# Side-chain swaps in a minibinder for a CENP-V/GFA domain protein

The target is a CENP-V/GFA domain-containing protein from Burkholderiaceae.

Target sequence: MLRTYRGGCHCQSVRFEAQIDFSEGTVKCNCTFYSKAWLWLVNVRPEAFRLLTDENALMVYRGKNPFAHHPFCKRCGVHVFDRVDMPNETGFRYVNINIMCIDDLNVDEALSAPIVYVNGLQNDWSNPPSETRHL

Starting binder: LAGKESITLVELKRESAKVVERNIGLAHVIHQGLYQIYEDMKKKGKNQYDLVSKKNLEKFIKVLEAYRSRLDPEGKEFIEQLKEIAAKQ

Modelled complex:
């Protein structure tokens, strides 16, 4: 069920509002950035995500993948969300939200669909990794 | 995609965006599948307006097949359309 959630980084300098349907599933990736940041992610449409605070509160990490922007709070360092935009007129864009940044998270609701575990470390997007207990 | 015998990377991205809009929970996986193709094509001196090879298209189809049960009917049809294109190469 699509619902409105609010959240932010640890120090609250970054705040957001988002419309999320957890039944569409959530993601954990063992790829190096997401494992080092230790993110549990939910995908939303860009129109379903609204930053409530000034973008000035963020810095952006850009890794090897030029289509993904990894903003983080300048003050506390928490990665609250990513933006993905495969540019031009393709229309391929979405936002990932760090689920643990959601205020008063209801874990049973967040797990209403099975977590999709993806094997970014082996660059194998068809098969889950052999180990997921540490993600 | 009916009747097509080939597809460029930009076309694949555009059609995939339609699937993602209807099946947002698969956005990350589909993105990574497309990025894998982008990286391979870039290493070969290609860009997004170049054709996706049969091998790369088959890899992307395999990613979509892994999540077929979570796709809507149009997403499942997209898989079949890509298979048809791959078979013509």
């Amino acid at each position: 069920m699509l619902r409105t959630y609010r959240g932010g980084c640890h120090c609250q300098s970054v705040r957001f509002e988002a419309q999320i349907d957890f039944s569409e599933g959530t993601v954990k990736c063992n790829c190096t950035f997401y494992s080092k940041a230790w993110l549990w992610l939910v995908n939303v449409r860009p129109e379903a995500f609204r930053l409530l605070t000034d973008e000035n509160a963020l810095m952006v990490y850009r890794g090897k993948n030029p289509f993904a922007h990894h903003p983080f709070c300048k003050r506390c360092g928490v990665h609250v969300f990513d933006r993905v935009d495969m540019p031009n007129e393709t229309g391929f864009r979405y936002v990932n939200i760090n689920i643990m940044c959601i205020d008063d998270l209801n874990v049973d609701e967040a797990l209403s669909a099975p977590i999709v575990y993806v094997n970014g470390l082996q660059n194998d997007w068809s098969n889950p990794p052999s180990e997921t207990r540490h993600l | 995609l009916a009747g097509k015998e080939s597809i460029t990377l930009v076309e694949l991205k555009r059609e995939s965006a339609k699937v993602v809009e209807r099946n947002i929970g698969l956005a990350h996986v589909i993105h990574q599948g497309l990025y894998q193709i982008y990286e391979d094509m870039k290493k070969k001196g290609k860009n997004q307006y170049d054709l996706v090879s049969k091998k790369n298209l088959e890899k992307f189809i395999k990613v979509l097949e892994a999540y077929r049960s979570r796709l809507d009917p149009e997403g499942k049809e997209f898989i079949e359309q890509l298979k048809e294109i791959a078979a013509k190469q």

Every structure and binding outcome described here is a computational prediction, not a measurement.

## V10L

If V10L is made, the binder is predicted to bind about equally well. Either side chain on helix 1 only grazes target Thr90, so the extra carbon adds no real contact. The starting design remains the current lead.

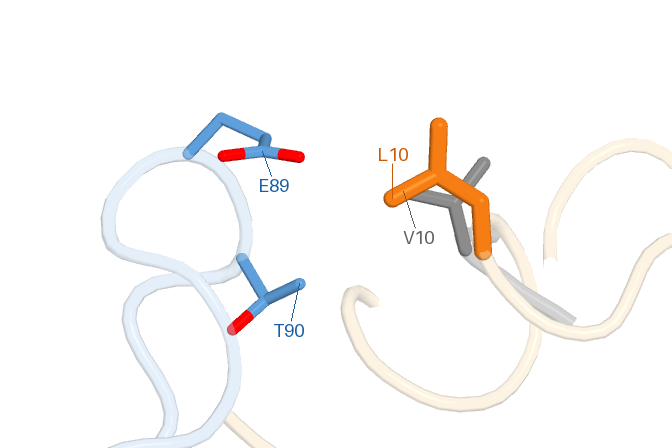
V10L near target Glu89 and Thr90, with the old side chain gray, the new one orange and target residues blue. In every panel, a dashed line is a polar contact in that particular model; the text counts only contacts that most of the models share.

## R14I/R70Y

Adding R14I/R70Y should weaken binding. Ile14 settles against target Thr90, which the arginine only brushed. On helix 3, Tyr70 rests on target Val116 but gives up the arginine's hydrogen bond to the target's Glu24 backbone. Either swap could be responsible, and neither is kept.

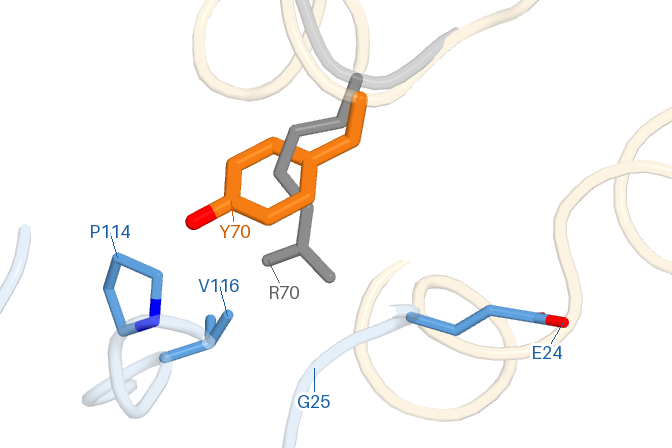
R70Y with target Glu24, Gly25 and Val116.

## Y35F

Y35F is predicted to be binding-neutral and is not adopted. Removing this helix 2 hydroxyl costs a hydrogen bond to the target's Lys64 backbone. The ring still lies against target Asn65 and Phe67 and adds Pro66, which may compensate.

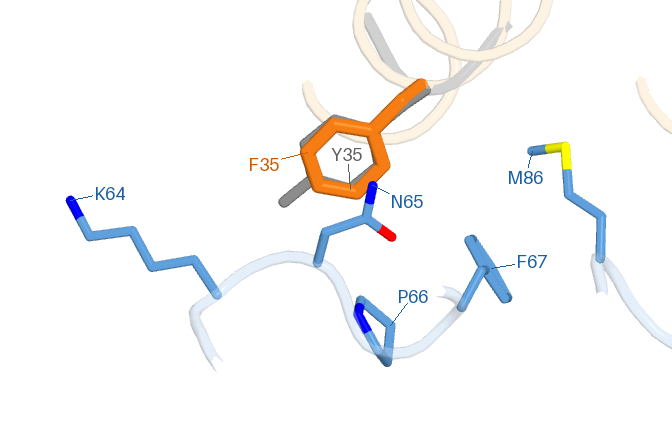
Y35F beside target Lys64, Asn65, Pro66 and Phe67.

## K13I

For K13I, the computed result is a gain over the current lead. On helix 1, isoleucine keeps the lysine's contacts with target Met86 and Thr90 and also reaches Phe92. A branched hydrocarbon probably suits this greasy patch better than a charged side chain. Elsewhere, binder Glu21 gains a salt bridge to target Arg45, while binder Gln36 loses its hydrogen bond to target Asn123. This variant becomes the current lead.

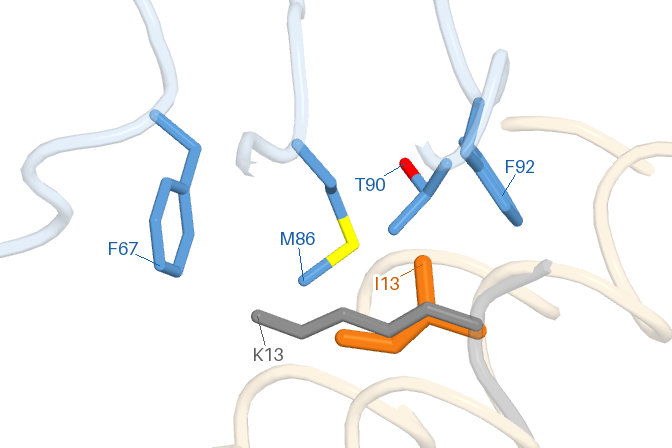
K13I among target Met86, Thr90 and Phe92.

## I30K

Modelled with the target, I30K looks like a far weaker binder. Lys30 on helix 2 still touches target Phe92, but binder Ile13 and Ser16 lose that ring. A charge in this nonpolar cluster seems to unsettle its neighbours, so Ile30 stays.

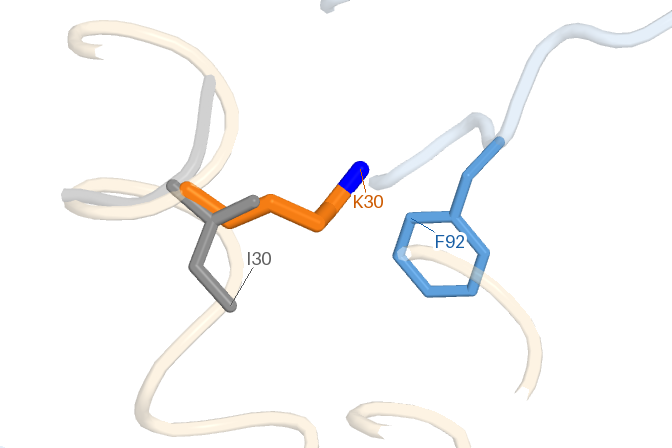
I30K against target Phe92.

## I24N/Q48R

With I24N/Q48R, the binder is expected to bind less well. Asn24 on helix 2 keeps the backbone hydrogen bond to target Glu24 but sheds packing against Glu24, Asn43 and Val44. In the binder's loop, Arg48 trades target Asn88 for a salt bridge to Glu89. The lost packing is a plausible cause, though the swaps are not separated. Both are dropped.

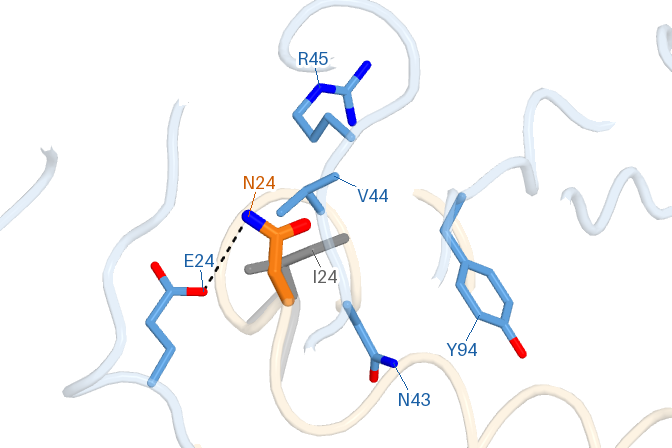
I24N with target Glu24, Asn43, Val44 and Arg45.

## Y49F

Adding Y49F should make little difference to binding. This loop residue exchanges a hydrogen bond to target Asn88 for packing against it, suggesting the hydroxyl is dispensable. The current lead stands.

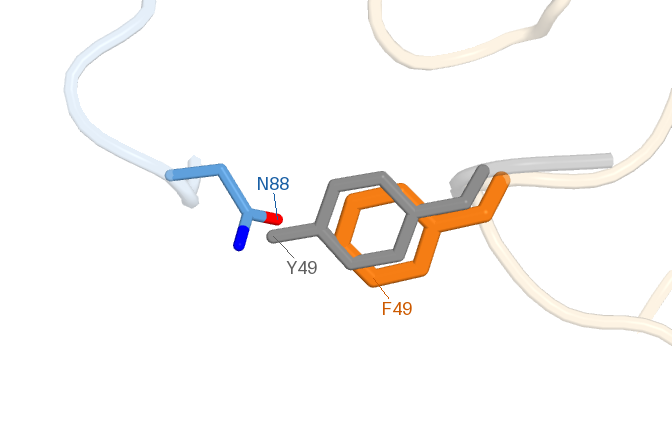
Y49F beside target Asn88.

## Q36E/Y49T

Q36E/Y49T is neutral for predicted binding and is set aside. Position 36 on helix 2 only skims target Asn123 and Trp125, charged or not. Thr49 loses the hydrogen bond to target Asn88 and finds no lasting replacement, so that bond again seems to count for little.

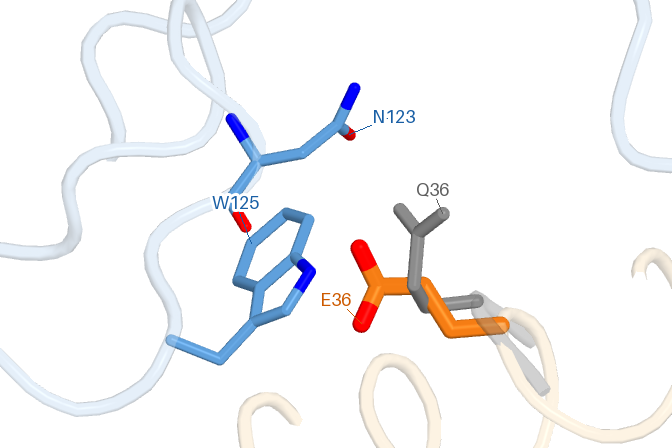
Q36E near target Asn123 and Trp125.

## H31S

H31S comes out level with the current lead in predicted binding. The helix 2 histidine hydrogen-bonds to target Asn65 and nestles among Phe67, Val84, Met86, Phe92 and Tyr94. Serine retains only Phe92 and Tyr94, donating or accepting a new hydrogen bond with the tyrosine. The contacts don't explain why so much can go so cheaply. His31 stays.

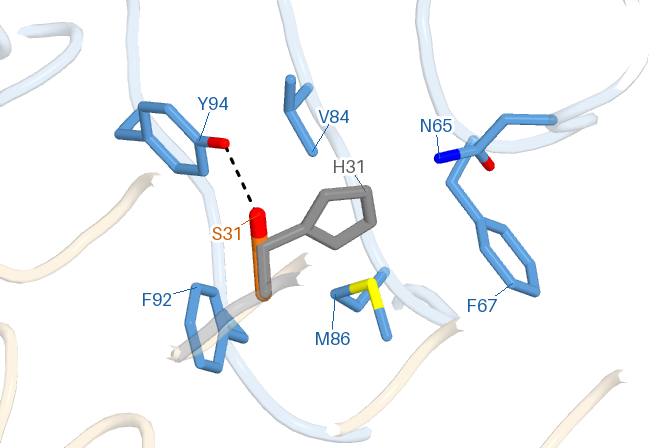
H31S among target Asn65, Phe67, Val84, Met86, Phe92 and Tyr94.

## R14K

The modelled R14K variant appears to bind much as before. Lysine preserves the positive charge and the contact with target Thr90, and also leans on Glu89. This conservative swap is not taken up.

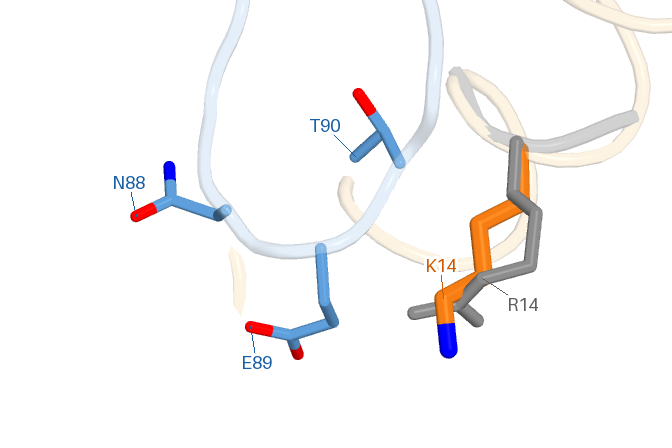
R14K near target Asn88, Glu89 and Thr90.

## R22M/L34D

If R22M/L34D is made, predicted binding is far worse. The variant cannot be placed reliably on the target, so its contacts are unknown. Arg22 on helix 1 hardly reaches target Arg45, whereas Leu34 on helix 2 sits against target Met86 and Phe92. A carboxylate on that nonpolar surface is the likelier culprit, though it is not tested alone. Both swaps are discarded.

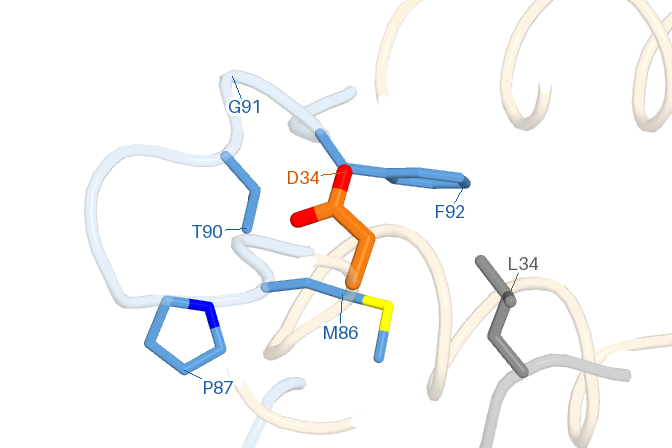
L34D, overlaid on the earlier design's pose, with target Met86 and Phe92.

## V29I/L34G

Adding V29I/L34G should leave binding about the same. On helix 2, position 29 shifts from target Trp125 to Val118, while Gly34 loses target Phe92 and scarcely meets Met86. Unless Ile29 compensates, removing the leucine is tolerable, which suggests that aspartate's charge is more troublesome than lost bulk. The current lead is unchanged.

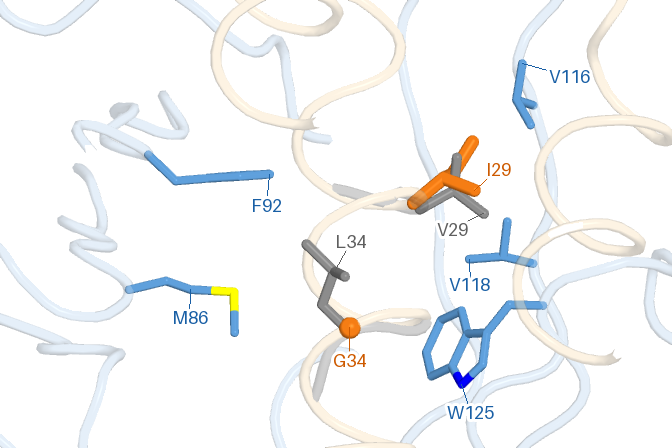
V29I/L34G with target Met86, Phe92, Val118 and Trp125.

## S16K

S16K greatly hinders predicted binding. Lys16 on helix 1 touches target Phe92, as serine does, but binder Ile13, Ile30 and Leu34 all lose the ring. The long, charged side chain probably crowds the cluster apart. Ser16 stays.

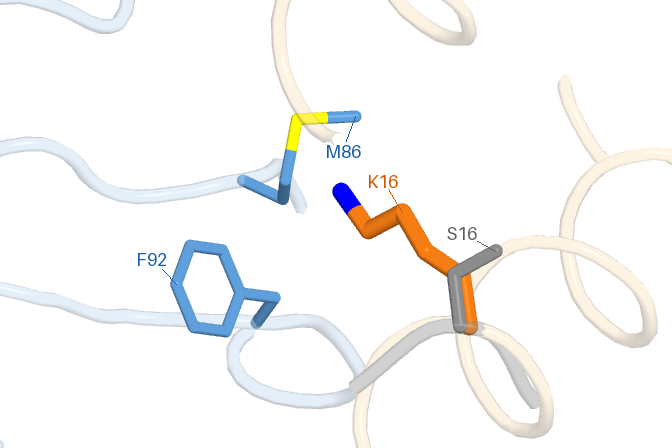
S16K with target Met86 and Phe92.

## R22K

For R22K, the prediction is parity with the current lead. Both basic side chains make only glancing contact with target Arg45, consistent with a peripheral position. The arginine is retained.

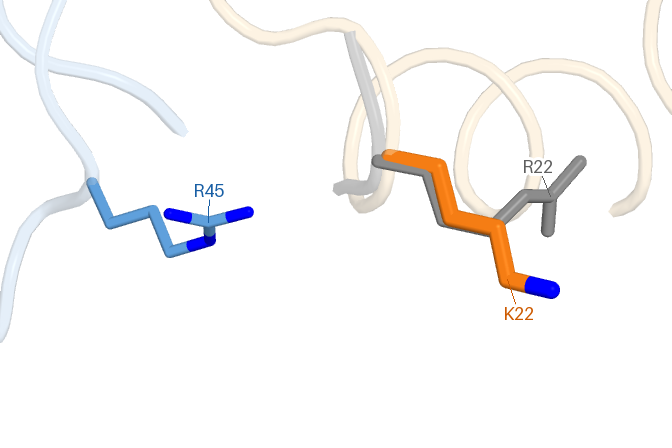
R22K near target Arg45.

## I24V

In the model, I24V seems to bind about as well as the current lead. Valine keeps the backbone hydrogen bond to target Glu24 and the packing on Asn43, Val44 and Arg45. A smaller branched hydrophobe apparently suffices, but the swap is not carried forward.

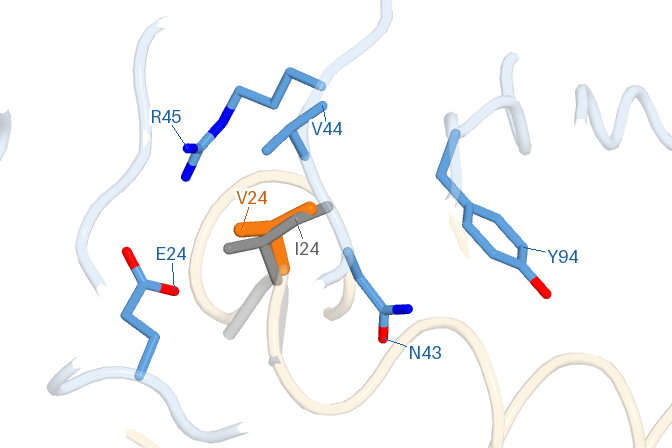
I24V with target Glu24, Asn43, Val44 and Arg45.

## V20D/Y35Q

With V20D/Y35Q, the binder is predicted to bind far worse. Asp20 on helix 1 abandons target Phe92 for a salt bridge to Arg93, and binder Ile13 loses target Thr90 and Phe92. Gln35 hydrogen-bonds to target Asn65 and keeps Phe67 but loses Lys64 and Pro66. Another charge beside Phe92 is suspect, though the missing ring at 35 may also matter. Neither swap is kept.

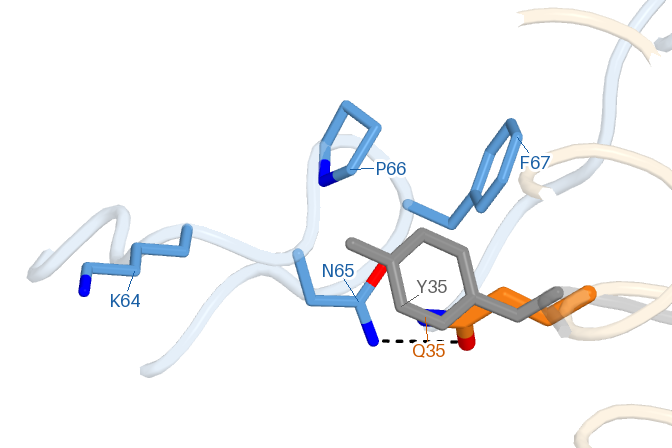
Y35Q beside target Lys64, Asn65, Pro66 and Phe67.

## A27E

Adding A27E should make binding much weaker. The helix 2 alanine fits against target Asn43 and Tyr94. Glutamate keeps both and adds a backbone hydrogen bond to Asn43, but binder Ile24 loses target Asn43 and Val44, and binder Glu21 loses its backbone bond to target Arg45. There is probably too little room for a large, charged group. Ala27 stays.

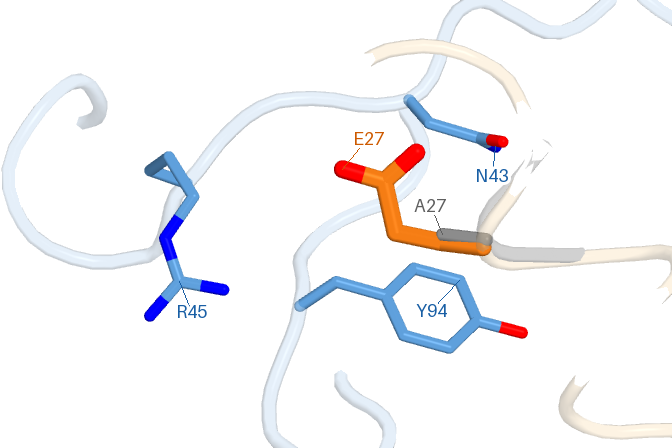
A27E with target Asn43, Arg45 and Tyr94.

## Q32N/Q48I

Q32N/Q48I helps predicted binding. Asn32 on helix 2 keeps the contact with target Trp125, while Ile48 leaves target Asn88 to lie against Pro87, a natural partner for a hydrocarbon. Binder Arg14 also gains a salt bridge to target Glu89, and binder Gln36 recovers its bond to the target's Asn123 backbone. The credit cannot be divided between the swaps. Both join K13I in the current lead.

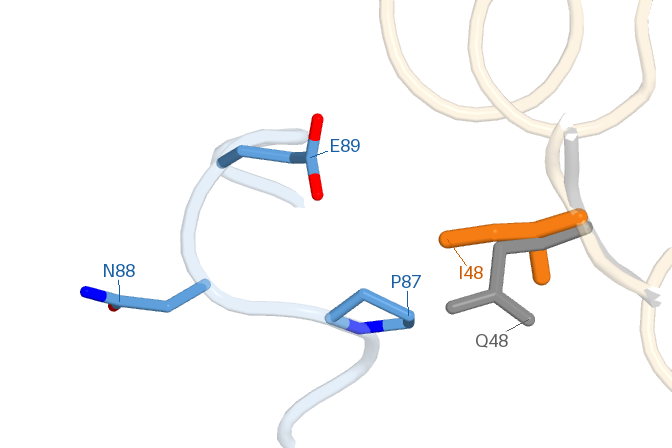
Q48I beside target Pro87, Asn88 and Glu89.

## V10N/I24H

For V10N/I24H, the computed result is a loss against the current lead. Asn10 adds a hydrogen bond to target Glu89, but binder Arg14 loses its salt bridge there. His24 keeps target Val44 and Arg45 yet loses Asn43, as Asn24 did. That hints at a preference for branched hydrophobes, though neither polar swap at 24 is tested alone. The pair is dropped.

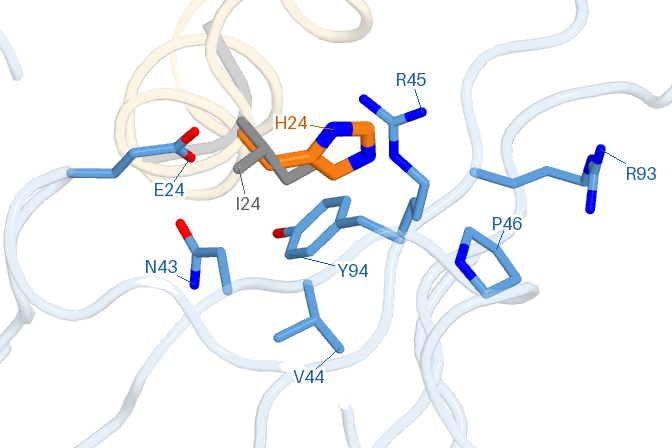
I24H with target Glu24, Asn43, Val44 and Arg45.

## The final design

The best design carries K13I/Q32N/Q48I. It is predicted to bind far better than the starting binder, with a confidently modelled interface.

Final binder: LAGKESITLVELIRESAKVVERNIGLAHVIHNGLYQIYEDMKKKGKNIYDLVSKKNLEKFIKVLEAYRSRLDPEGKEFIEQLKEIAAKQ

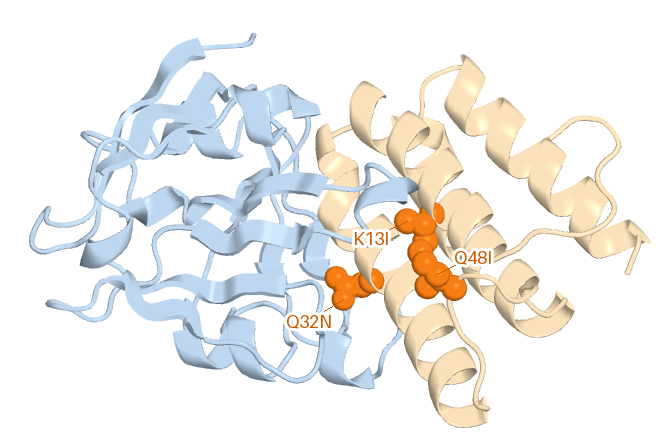
The whole final complex, with the target pale blue, the binder pale orange and side chains that differ from the start as orange spheres.

## What this target wants

The predictions favor an uncharged cluster around target Phe92 and Met86, supplied by binder positions 13, 16, 17, 20, 30, 31 and 34. Isoleucine suits 13 and 30, a small residue 16, and valine 20. Every variant that adds a charge to this cluster fares far worse, whereas shrinking 31, or 34 alongside V29I, is tolerated.

Against target Asn43, Val44, Arg45 and Tyr94, the models favor isoleucine or valine at binder position 24 and a small residue at 27. Polar replacements at 24 and glutamate at 27 are best avoided.

Either tyrosine or phenylalanine serves at binder position 35, beside target Pro66 and Phe67. Ile48 against target Pro87 is favored together with Asn32 against target Trp125. Binder positions 10, 14, 22, 36 and 49 accept at least modest changes. Throughout, preserving nonpolar packing seems to matter more than adding a hydrogen bond or salt bridge.